Editing a minibinder against ribosomal silencing factor RsfS

The target is bacterial ribosomal silencing factor RsfS: MTDPSEELTPYLSVVFGRKPRSVTAIDVRSLTSYTDTLIIVEAGSHRQVTSLAENIVTGLKAKNILSLGTEGIKEGEWALLDYGSPIIHIFETKAKAFYDLEGLWSDAPRLDLSGFETALKSPKDPS

The starting binder is: MDEEEFEEFVEKLVEKFEFKPAQRFIRLMARRIRRRKGNLSEEEFLEKLDEDGYERLKERFKERAKERAEEQ

Structure prediction before any mutation:
Amino acid sequence: MTDPSEELTPYLSVVFGRKPRSVTAIDVRSLTSYTDTLIIVEAGSHRQVTSLAENIVTGLKAKNILSLGTEGIKEGEWALLDYGSPIIHIFETKAKAFYDLEGLWSDAPRLDLSGFETALKSPKDPS
Amino acid sequence: MDEEEFEEFVEKLVEKFEFKPAQRFIRLMARRIRRRKGNLSEEEFLEKLDEDGYERLKERFKERAKERAEEQ
Repeated sequence: MTDPSEELTPYLSVVFGRKPRSVTAIDVRSLTSYTDTLIIVEAGSHRQVTSLAENIVTGLKAKNILSLGTEGIKEGEWALLDYGSPIIHIFETKAKAFYDLEGLWSDAPRLDLSGFETALKSPKDPS
Repeated sequence: MDEEEFEEFVEKLVEKFEFKPAQRFIRLMARRIRRRKGNLSEEEFLEKLDEDGYERLKERFKERAKERAEEQ
């Protein structure tokens, strides 16, 4: 298991709880001025992007974690959820490949998310 | 830059991008930089923005726009 900061756990738990197609977390702290972590989420359709984004916002709000802003949720191509750090990007599959945001930071460390995948298989663990 | 100057500046940055989602991301980057680094001159801000990949994003999305037009 990587050692993600404790601050990322509520974000990743909520994200994985919505069963996205894929999730990548990129540590950009040493590479960018605007945030420390990018969470890149893939969804299978524009409607699923919208649903994931809304459910993530609601799930984080239940944990007293409020976004600083959101963009693109209704269109469902590329939603942005700004939590300062992290920033959560939710892409529909074709949009993810088209914009290739991950490729821009190919040199940045990726976090090991396997511990959160285990949480998805444990319905008694709502984290 | 004061708030009005900053917003005008941000609109110049985003108009370089064809895609609305890309424009939204550039606005987010710009606002986050201001929040973390404070009030900077335009020149200082552009230096930070470029370090964060603004020019690479601009070039990539320009190429993506070209590819999409060819597919249509």

All structures here are computed, and the effects on binding are estimates that no experiment has tested.

Q: Round 1 edits the starting binder, changing Asp52 to Glu and Arg56 to Lys. What happens?

A: Predicted binding is weaker, so the starting sequence remains the working design. In binder helix 3, the longer Glu52 still hydrogen-bonds to the target loop at Thr32 and Ser33 but no longer rests against Ser33 and Tyr34. In helix 4, Lys56 lacks arginine's hydrogen bond to the backbone of target Leu104. Preserving charge evidently need not preserve fit.

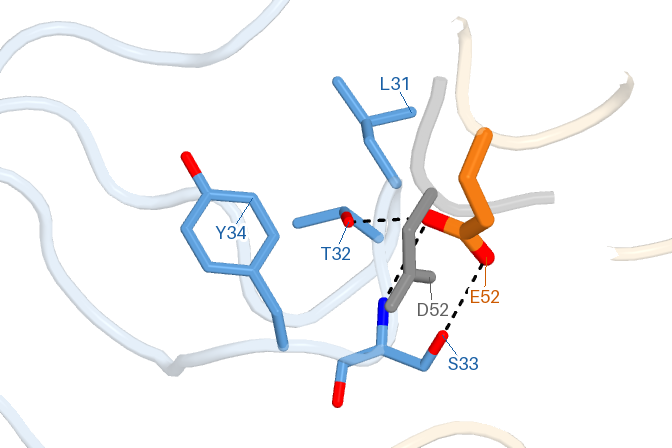
Asp52 to Glu, with the old side chain gray, the new one orange and target Leu31, Thr32, Ser33 and Tyr34 blue. Each close-up shows one of several predicted models, with close polar atoms joined by dashes; the discussion ignores those that don't recur across predictions.

Q: How does round 2, Pro21 to Arg with Arg60 to His, fare?

A: The modelled interface deteriorates sharply, and both edits are dropped. Arg21, in helix 2, adds a salt bridge to target Glu77, but nearby binder Arg24 loses its bridge to target Glu75. His60 gives up the bridge to target Asp100 while gaining other contacts. The lost charge pairs may outweigh those formed.

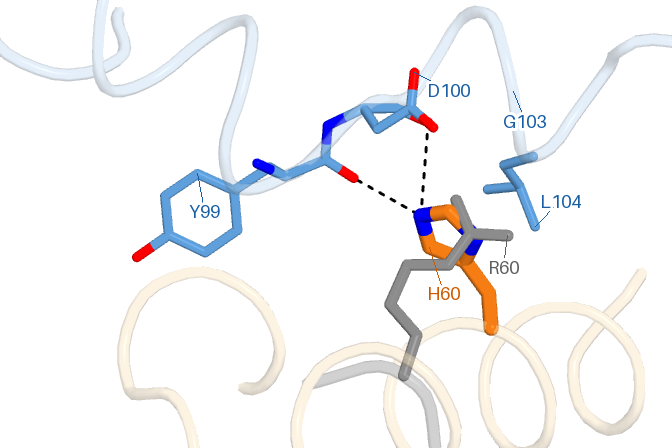
Arg60 to His beside target Tyr99, Asp100 and Leu104.

Q: What follows from Phe25 to Pro and Arg56 to Tyr in round 3?

A: The predicted effect is strongly negative, and the pair is discarded. The binder can no longer be placed reliably on the target. Phe25 normally fills a largely hydrophobic patch formed by target Tyr34, Trp78, Leu80, His89 and Leu101. Proline removes that aromatic ring and probably disturbs helix 2, though Tyr56 may contribute.

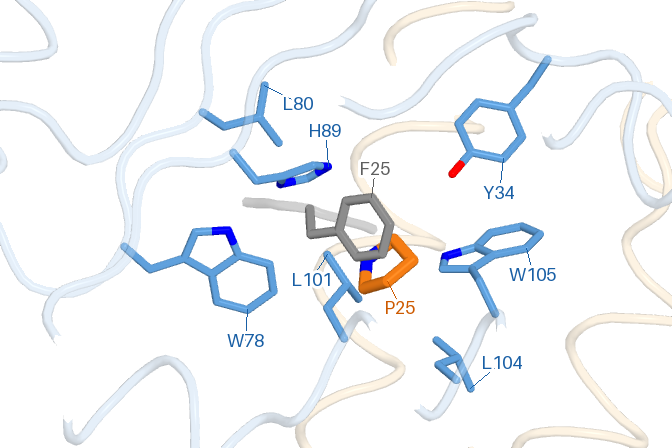
Phe25 to Pro among target Tyr34, Trp78, Leu80, His89 and Leu101.

Q: Round 4 changes Arg32 to Gln and Ile33 to Leu. What is the result?

A: The modelled interface improves, and both helix 2 edits enter the working design. Gln32 keeps arginine's contact with target Tyr34 and adds a hydrogen bond to target Asp82, while Leu33 shifts from target Tyr34 to Ser33. An amide donating to a carboxylate is a plausible source of the gain, but neither edit is tested alone.

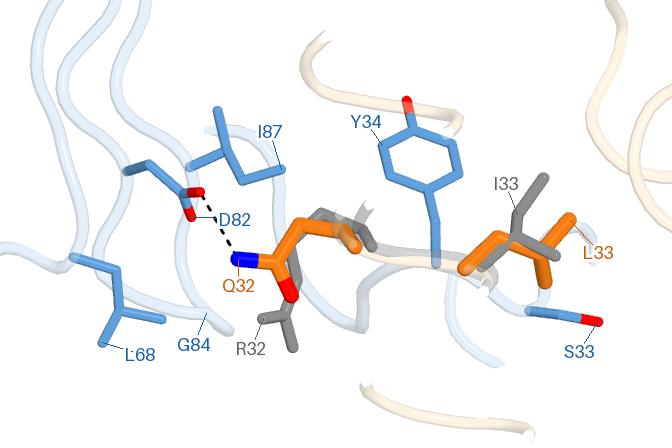
Arg32 to Gln and Ile33 to Leu near target Ser33, Tyr34 and Asp82.

Q: What do Asp52 to Asn and Leu57 to Trp do in round 5?

A: Together they are predicted to be deleterious, so neither stays. Trp57, in helix 4, extends from target Leu104 onto Trp105, but Asn52 lacks aspartate's hydrogen bonds to the target backbone at Ser33 and Tyr34. The extra hydrophobic contact apparently fails to repay a looser hold on that loop.

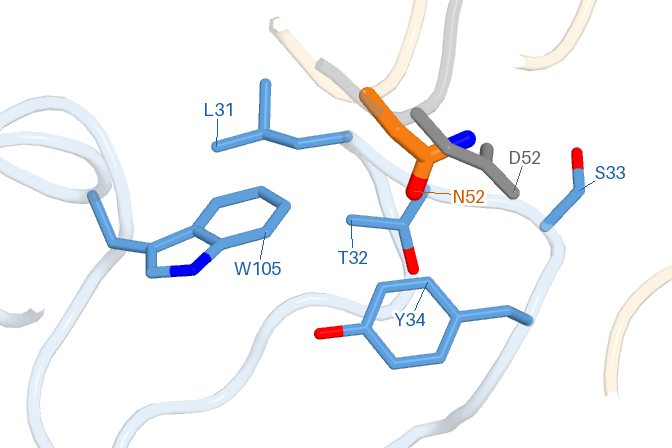
Asp52 to Asn beside target Thr32, Ser33 and Tyr34.

Q: Round 6 combines Arg24 to Glu, Gln32 to Asn, Leu33 to Phe and Arg68 to His. How does it compare?

A: Predicted binding is much weaker, and the working design stands. Glu24 forfeits the salt bridge to target Glu75 and puts a negative charge near target Glu71, where repulsion is likely. The shorter Asn32 misses target Asp82, and His68 leaves target Phe98. Phe33 adds contact with target Tyr34 without rescuing the set.

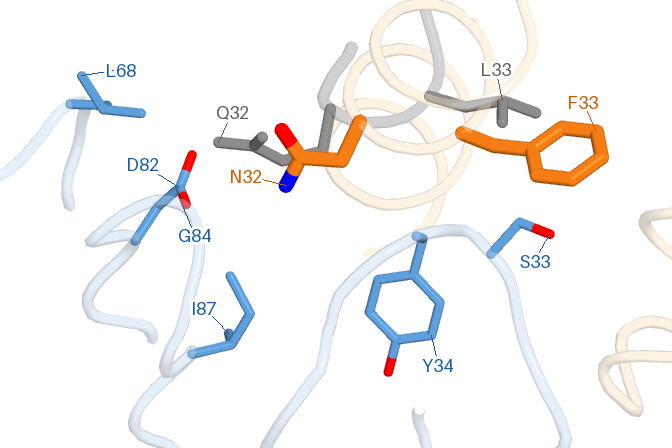
Gln32 to Asn and Leu33 to Phe near target Ser33, Tyr34 and Asp82.

Q: What about Arg24 to Asn with Arg68 to Val, in round 7?

A: The predicted effect is negative, and both are set aside. Val68 still touches target Phe98, and Asn24 still touches target Glu71, but a neutral amide cannot replace the salt bridge to Glu75. This acidic part of the target seems to prefer a positive partner.

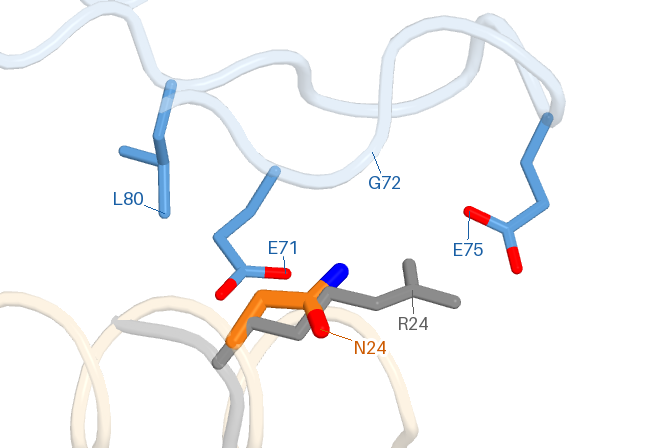
Arg24 to Asn beside target Glu71, Gly72 and Glu75.

Q: Round 8 brings Phe19 to Leu, Ala22 to Val, Asp52 to Asn and Arg64 to Lys. What happens?

A: Predicted binding is stronger, and all four are carried forward. Leu19, in a binder loop, keeps target Phe98 but releases Tyr99, which the enlarged Val22 now meets. Lys64 retains the hydrogen bond to the target's Phe98 backbone while losing a salt bridge to Asp100. Unlike in round 5, Asn52 hydrogen-bonds along target Thr32, Ser33 and Tyr34, so its fit appears to depend on the accompanying edits.

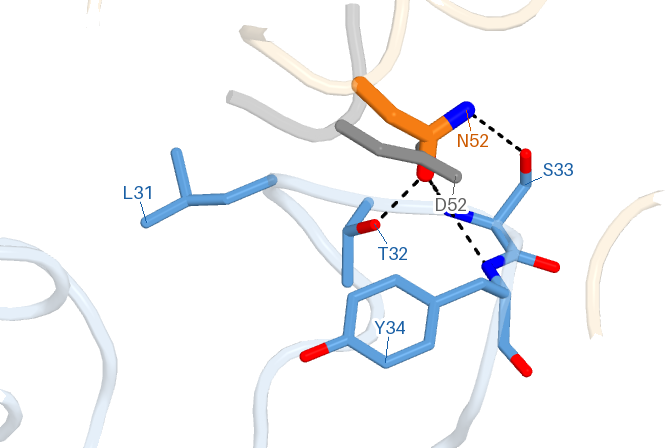
Asp52 to Asn with target Leu31, Thr32, Ser33 and Tyr34.

Q: In round 9, what comes of Lys20 to Pro, Leu28 to Ala, Gln32 to Arg and Arg56 to Lys?

A: The modelled interface deteriorates badly, and none is kept. Leu28 spans target strand residues Leu80, Asp82 and Ile87, whereas alanine reaches only Leu80, probably leaving a gap. Arg32 forms a salt bridge with target Asp82, but binder Arg24 loses its own with target Glu75. Binder positions 20 and 56 make little or no contact before or after.

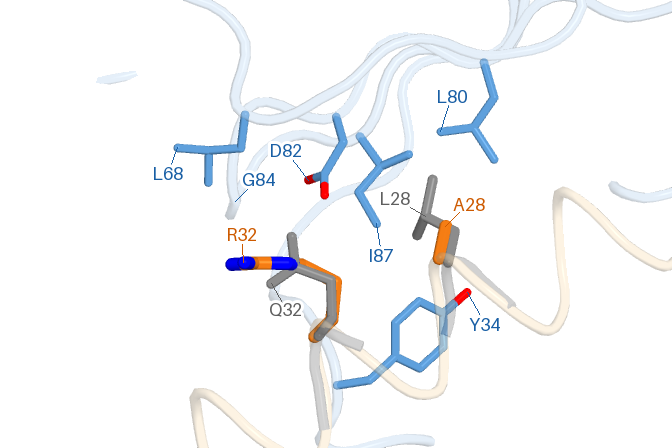
Gln32 to Arg and Leu28 to Ala near target Leu80, Asp82 and Ile87.

Q: Round 10 pairs Arg56 to Lys with Arg60 to His. What is the effect?

A: The pair is predicted to be roughly neutral, leaving the working design unchanged. Lys56 hydrogen-bonds to the backbone of target Leu104, which arginine only grazes. His60 trades the salt bridge with target Asp100 for packing there and a hydrogen bond to the target's Tyr99 backbone. Gains and losses may cancel.

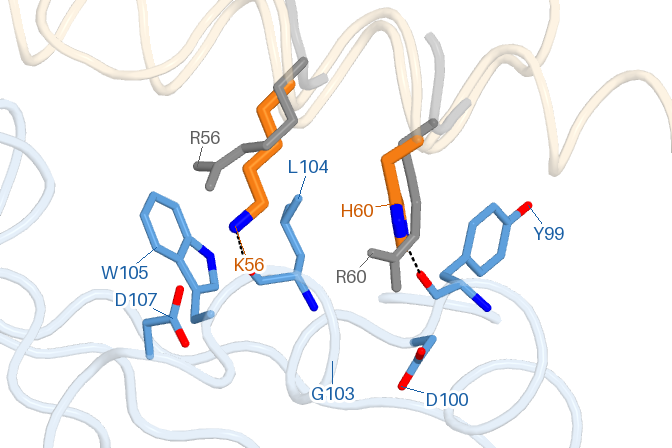
Arg60 to His and Arg56 to Lys beside target Tyr99, Asp100 and Leu104.

Q: How do Val14 to Ala, Leu28 to Val and Arg60 to His perform in round 11?

A: The predicted effect is positive, and all three join the working design. Val28, unlike alanine, preserves leucine's contacts with target Leu80, Asp82 and Ile87. His60 again gives up the salt bridge but bonds to the target backbone at Tyr99 and Asp100. Position 14 has no lasting target contact. Binder Phe25 regains target Leu80 and binder Arg27 pairs with target Glu71, suggesting that helix 2 sits more snugly.

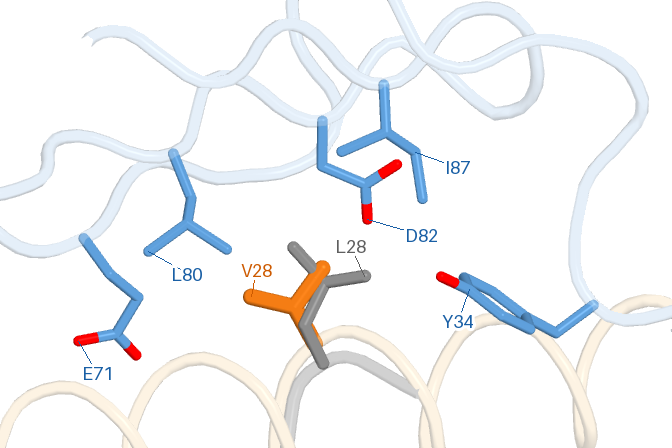
Leu28 to Val among target Leu80, Asp82 and Ile87.

Q: Round 12 changes Gln32 to Arg and Asn52 to Asp. What follows?

A: Restoring these starting residues is predicted to be highly deleterious, so the edits are rejected. Arg32 actually gains contacts, including a salt bridge to target Asp82. However, Asp52 lets go of target Ser33, and binder Phe25, Arg27 and Val28 each lose contact elsewhere. A richer local network may come at the expense of the surrounding fit.

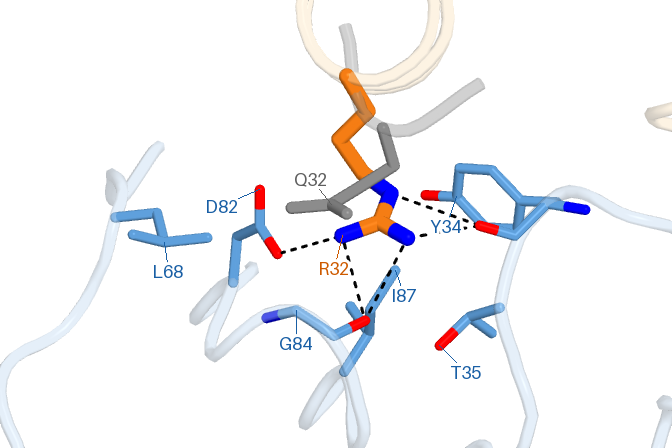
Gln32 to Arg near target Tyr34, Asp82, Gly84 and Ile87.

Q: What results from Arg24 to Ser, Phe25 to Ala and Arg35 to Ile in round 13?

A: Predicted binding weakens, and the set is dropped. Ser24 hydrogen-bonds to target Glu71 but loses the Glu75 salt bridge. Of the broad target patch under phenylalanine, Ala25 retains only Trp78, and Ile35 loses arginine's contact with target Leu68. Reduced burial and charge pairing are both likely costs.

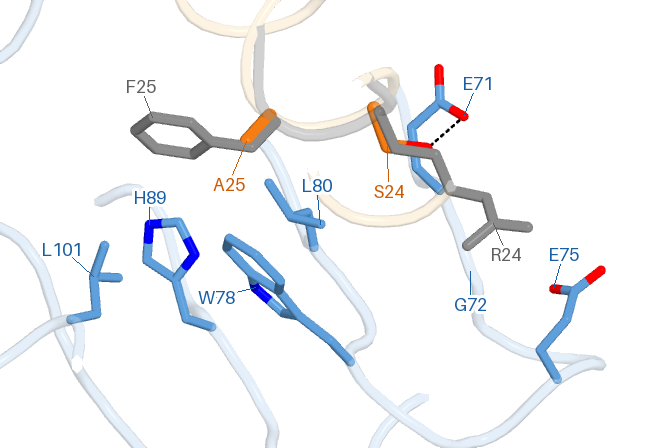
Phe25 to Ala and Arg24 to Ser near target Glu71, Glu75, Trp78 and Leu80.

Q: Round 14 tries Leu33 to Tyr and Lys64 to Tyr. How does it turn out?

A: The modelled interface deteriorates greatly, and neither tyrosine stays. Tyr33 exchanges packing against target Tyr34 for a hydrogen bond to Ser33. Tyr64 holds target Phe98 but loses Tyr99, while binder Leu19 and Val22 also come away from that aromatic pair. Uncovering these target rings may explain the decline.

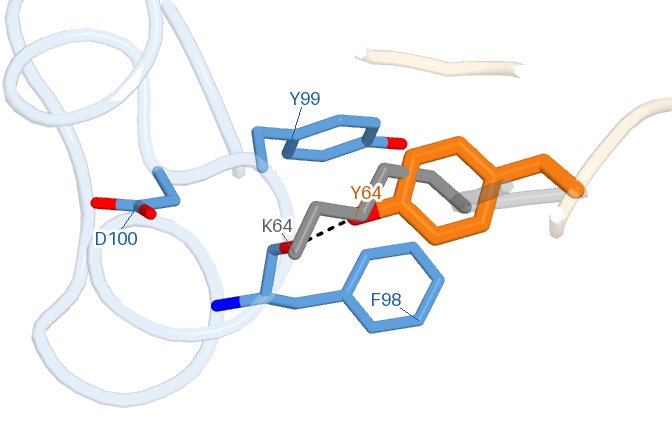
Lys64 to Tyr beside target Phe98, Tyr99 and Asp100.

Q: What do Leu19 to Tyr, Phe25 to Gly and Arg36 to Phe yield in round 15?

A: Predicted binding is far weaker, so all are discarded. No dependable arrangement of the complex emerges from which to read new contacts. Glycine removes the central ring and tends to loosen helices, and Phe36 cannot reproduce arginine's salt bridge to target Asp36. Any of the edits could contribute.

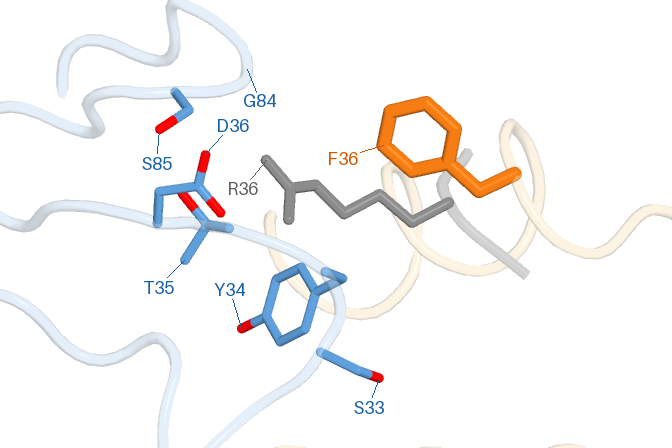
Arg36 to Phe near target Ser33, Tyr34, Thr35 and Asp36.

Q: Round 16 changes Met29 to Phe and Leu57 to Ile. What is the outcome?

A: The pair is predicted to be beneficial and becomes part of the working design. Phe29 replaces a flexible chain with an aromatic ring against target Tyr34. Ile57 keeps target Leu104 and adds Trp105, here without the loss of loop hydrogen bonds seen in round 5. Closer hydrophobic fit at either site could account for the gain.

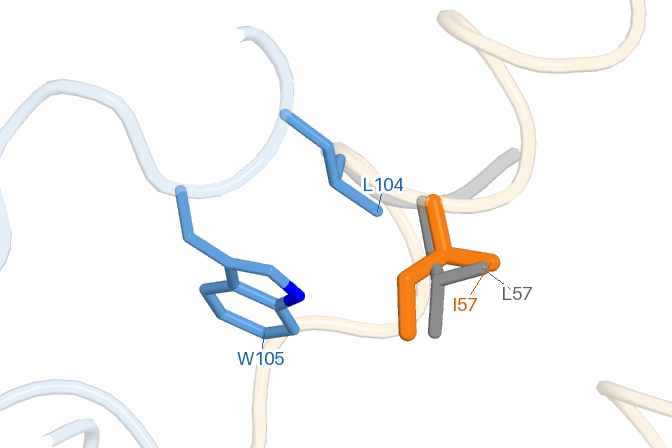
Leu57 to Ile beside target Leu104 and Trp105.

Q: How does round 17, Arg31 to Lys with Arg36 to Ile, compare?

A: Predicted binding is about the same, and the arginines remain. Lys31 loses the salt bridge to target Glu71, while Ile36 loses the one to target Asp36 and merely brushes target Ser33 and Tyr34. The contacts do not explain why these losses cost so little.

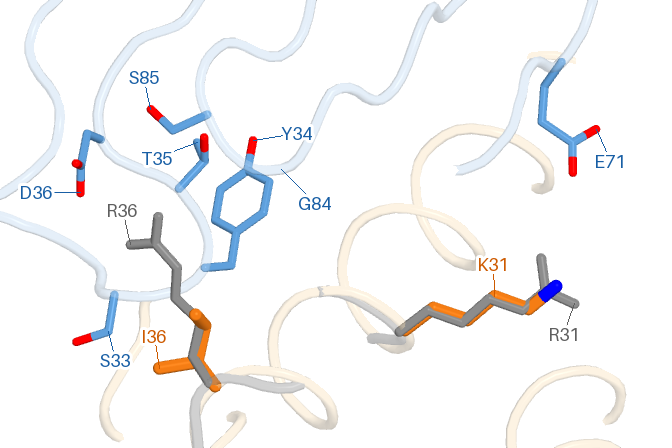
Arg36 to Ile and Arg31 to Lys near target Tyr34, Asp36 and Glu71.

Q: What happens with Gln32 to His and Lys64 to Val in round 18?

A: The predicted effect is large and negative, so neither is adopted. His32 bonds to the backbone of target Tyr34 but abandons Asp82 and Gly84. Val64 touches target Phe98 but has no side-chain donor for its backbone. As in round 14, binder Leu19 and Val22 lose their aromatic partners, hinting that Lys64 helps seat this edge.

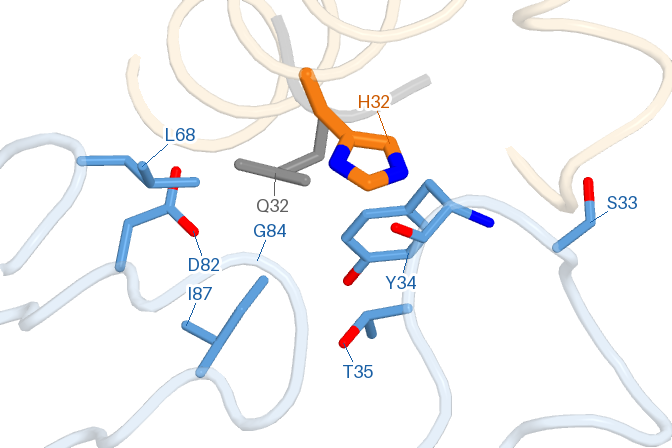
Gln32 to His near target Tyr34, Asp82 and Gly84.

Q: Round 19 combines Leu19 to Phe, Pro21 to Ser, Phe29 to Tyr and Leu33 to Ile. What is the result?

A: The modelled interface deteriorates, and the working design is retained. Phe19 adds target Tyr99, Ser21 adds a hydrogen bond to target Glu77, and Tyr29 and Ile33 stay against target Tyr34. These contacts offer no clear reason for the decline.

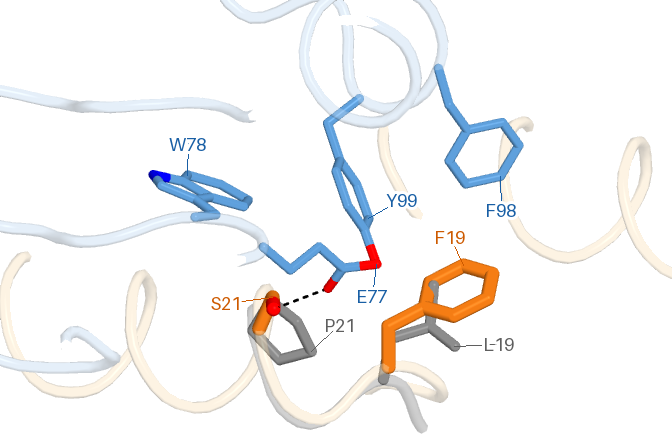
Pro21 to Ser and Leu19 to Phe near target Glu77, Trp78, Phe98 and Tyr99.

The best design carries the edits of rounds 4, 8, 11 and 16, and its predicted binding is much stronger than that of the starting binder: MDEEEFEEFVEKLAEKFELKPVQRFIRVFARQLRRRKGNLSEEEFLEKLDENGYERIKEHFKEKAKERAEEQ

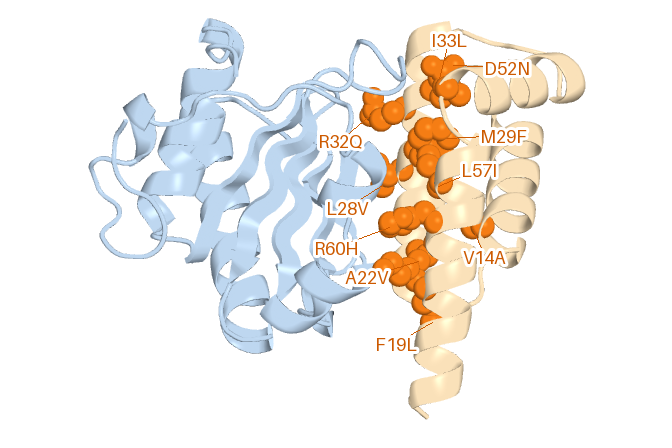
The final complex, with the target pale blue, the binder pale orange and side chains that differ from the start as orange spheres.

The predictions favor a hydrophobic center on binder helix 2: Phe25 against target Trp78, Leu80, His89 and Leu101, a branched Val28 over target Leu80 and Ile87, and Phe29 and Leu33 against target Tyr34. Binder Leu19, Pro21, Val22 and Phe61 cover the target's Trp78, Phe98 and Tyr99 rings, while Ile57 meets target Leu104 and Trp105.

Around this center they favor polar side chains of suitable reach: a positive Arg24 for target Glu75, the Gln32 amide for target Asp82, Asn52 for the target's Thr32 and Ser33, and His60 and Lys64 for the target backbone from Phe98 to Asp100. The salt bridges of binder Arg31 and Arg36 appear more dispensable.

Because the edits come in groups, preferences at single positions are inferences. With that caution, the predictions argue against removing the ring at binder position 25, shrinking 28 to alanine, neutralizing or reversing the charge at 24, replacing Gln32, or putting tyrosine or valine at 64.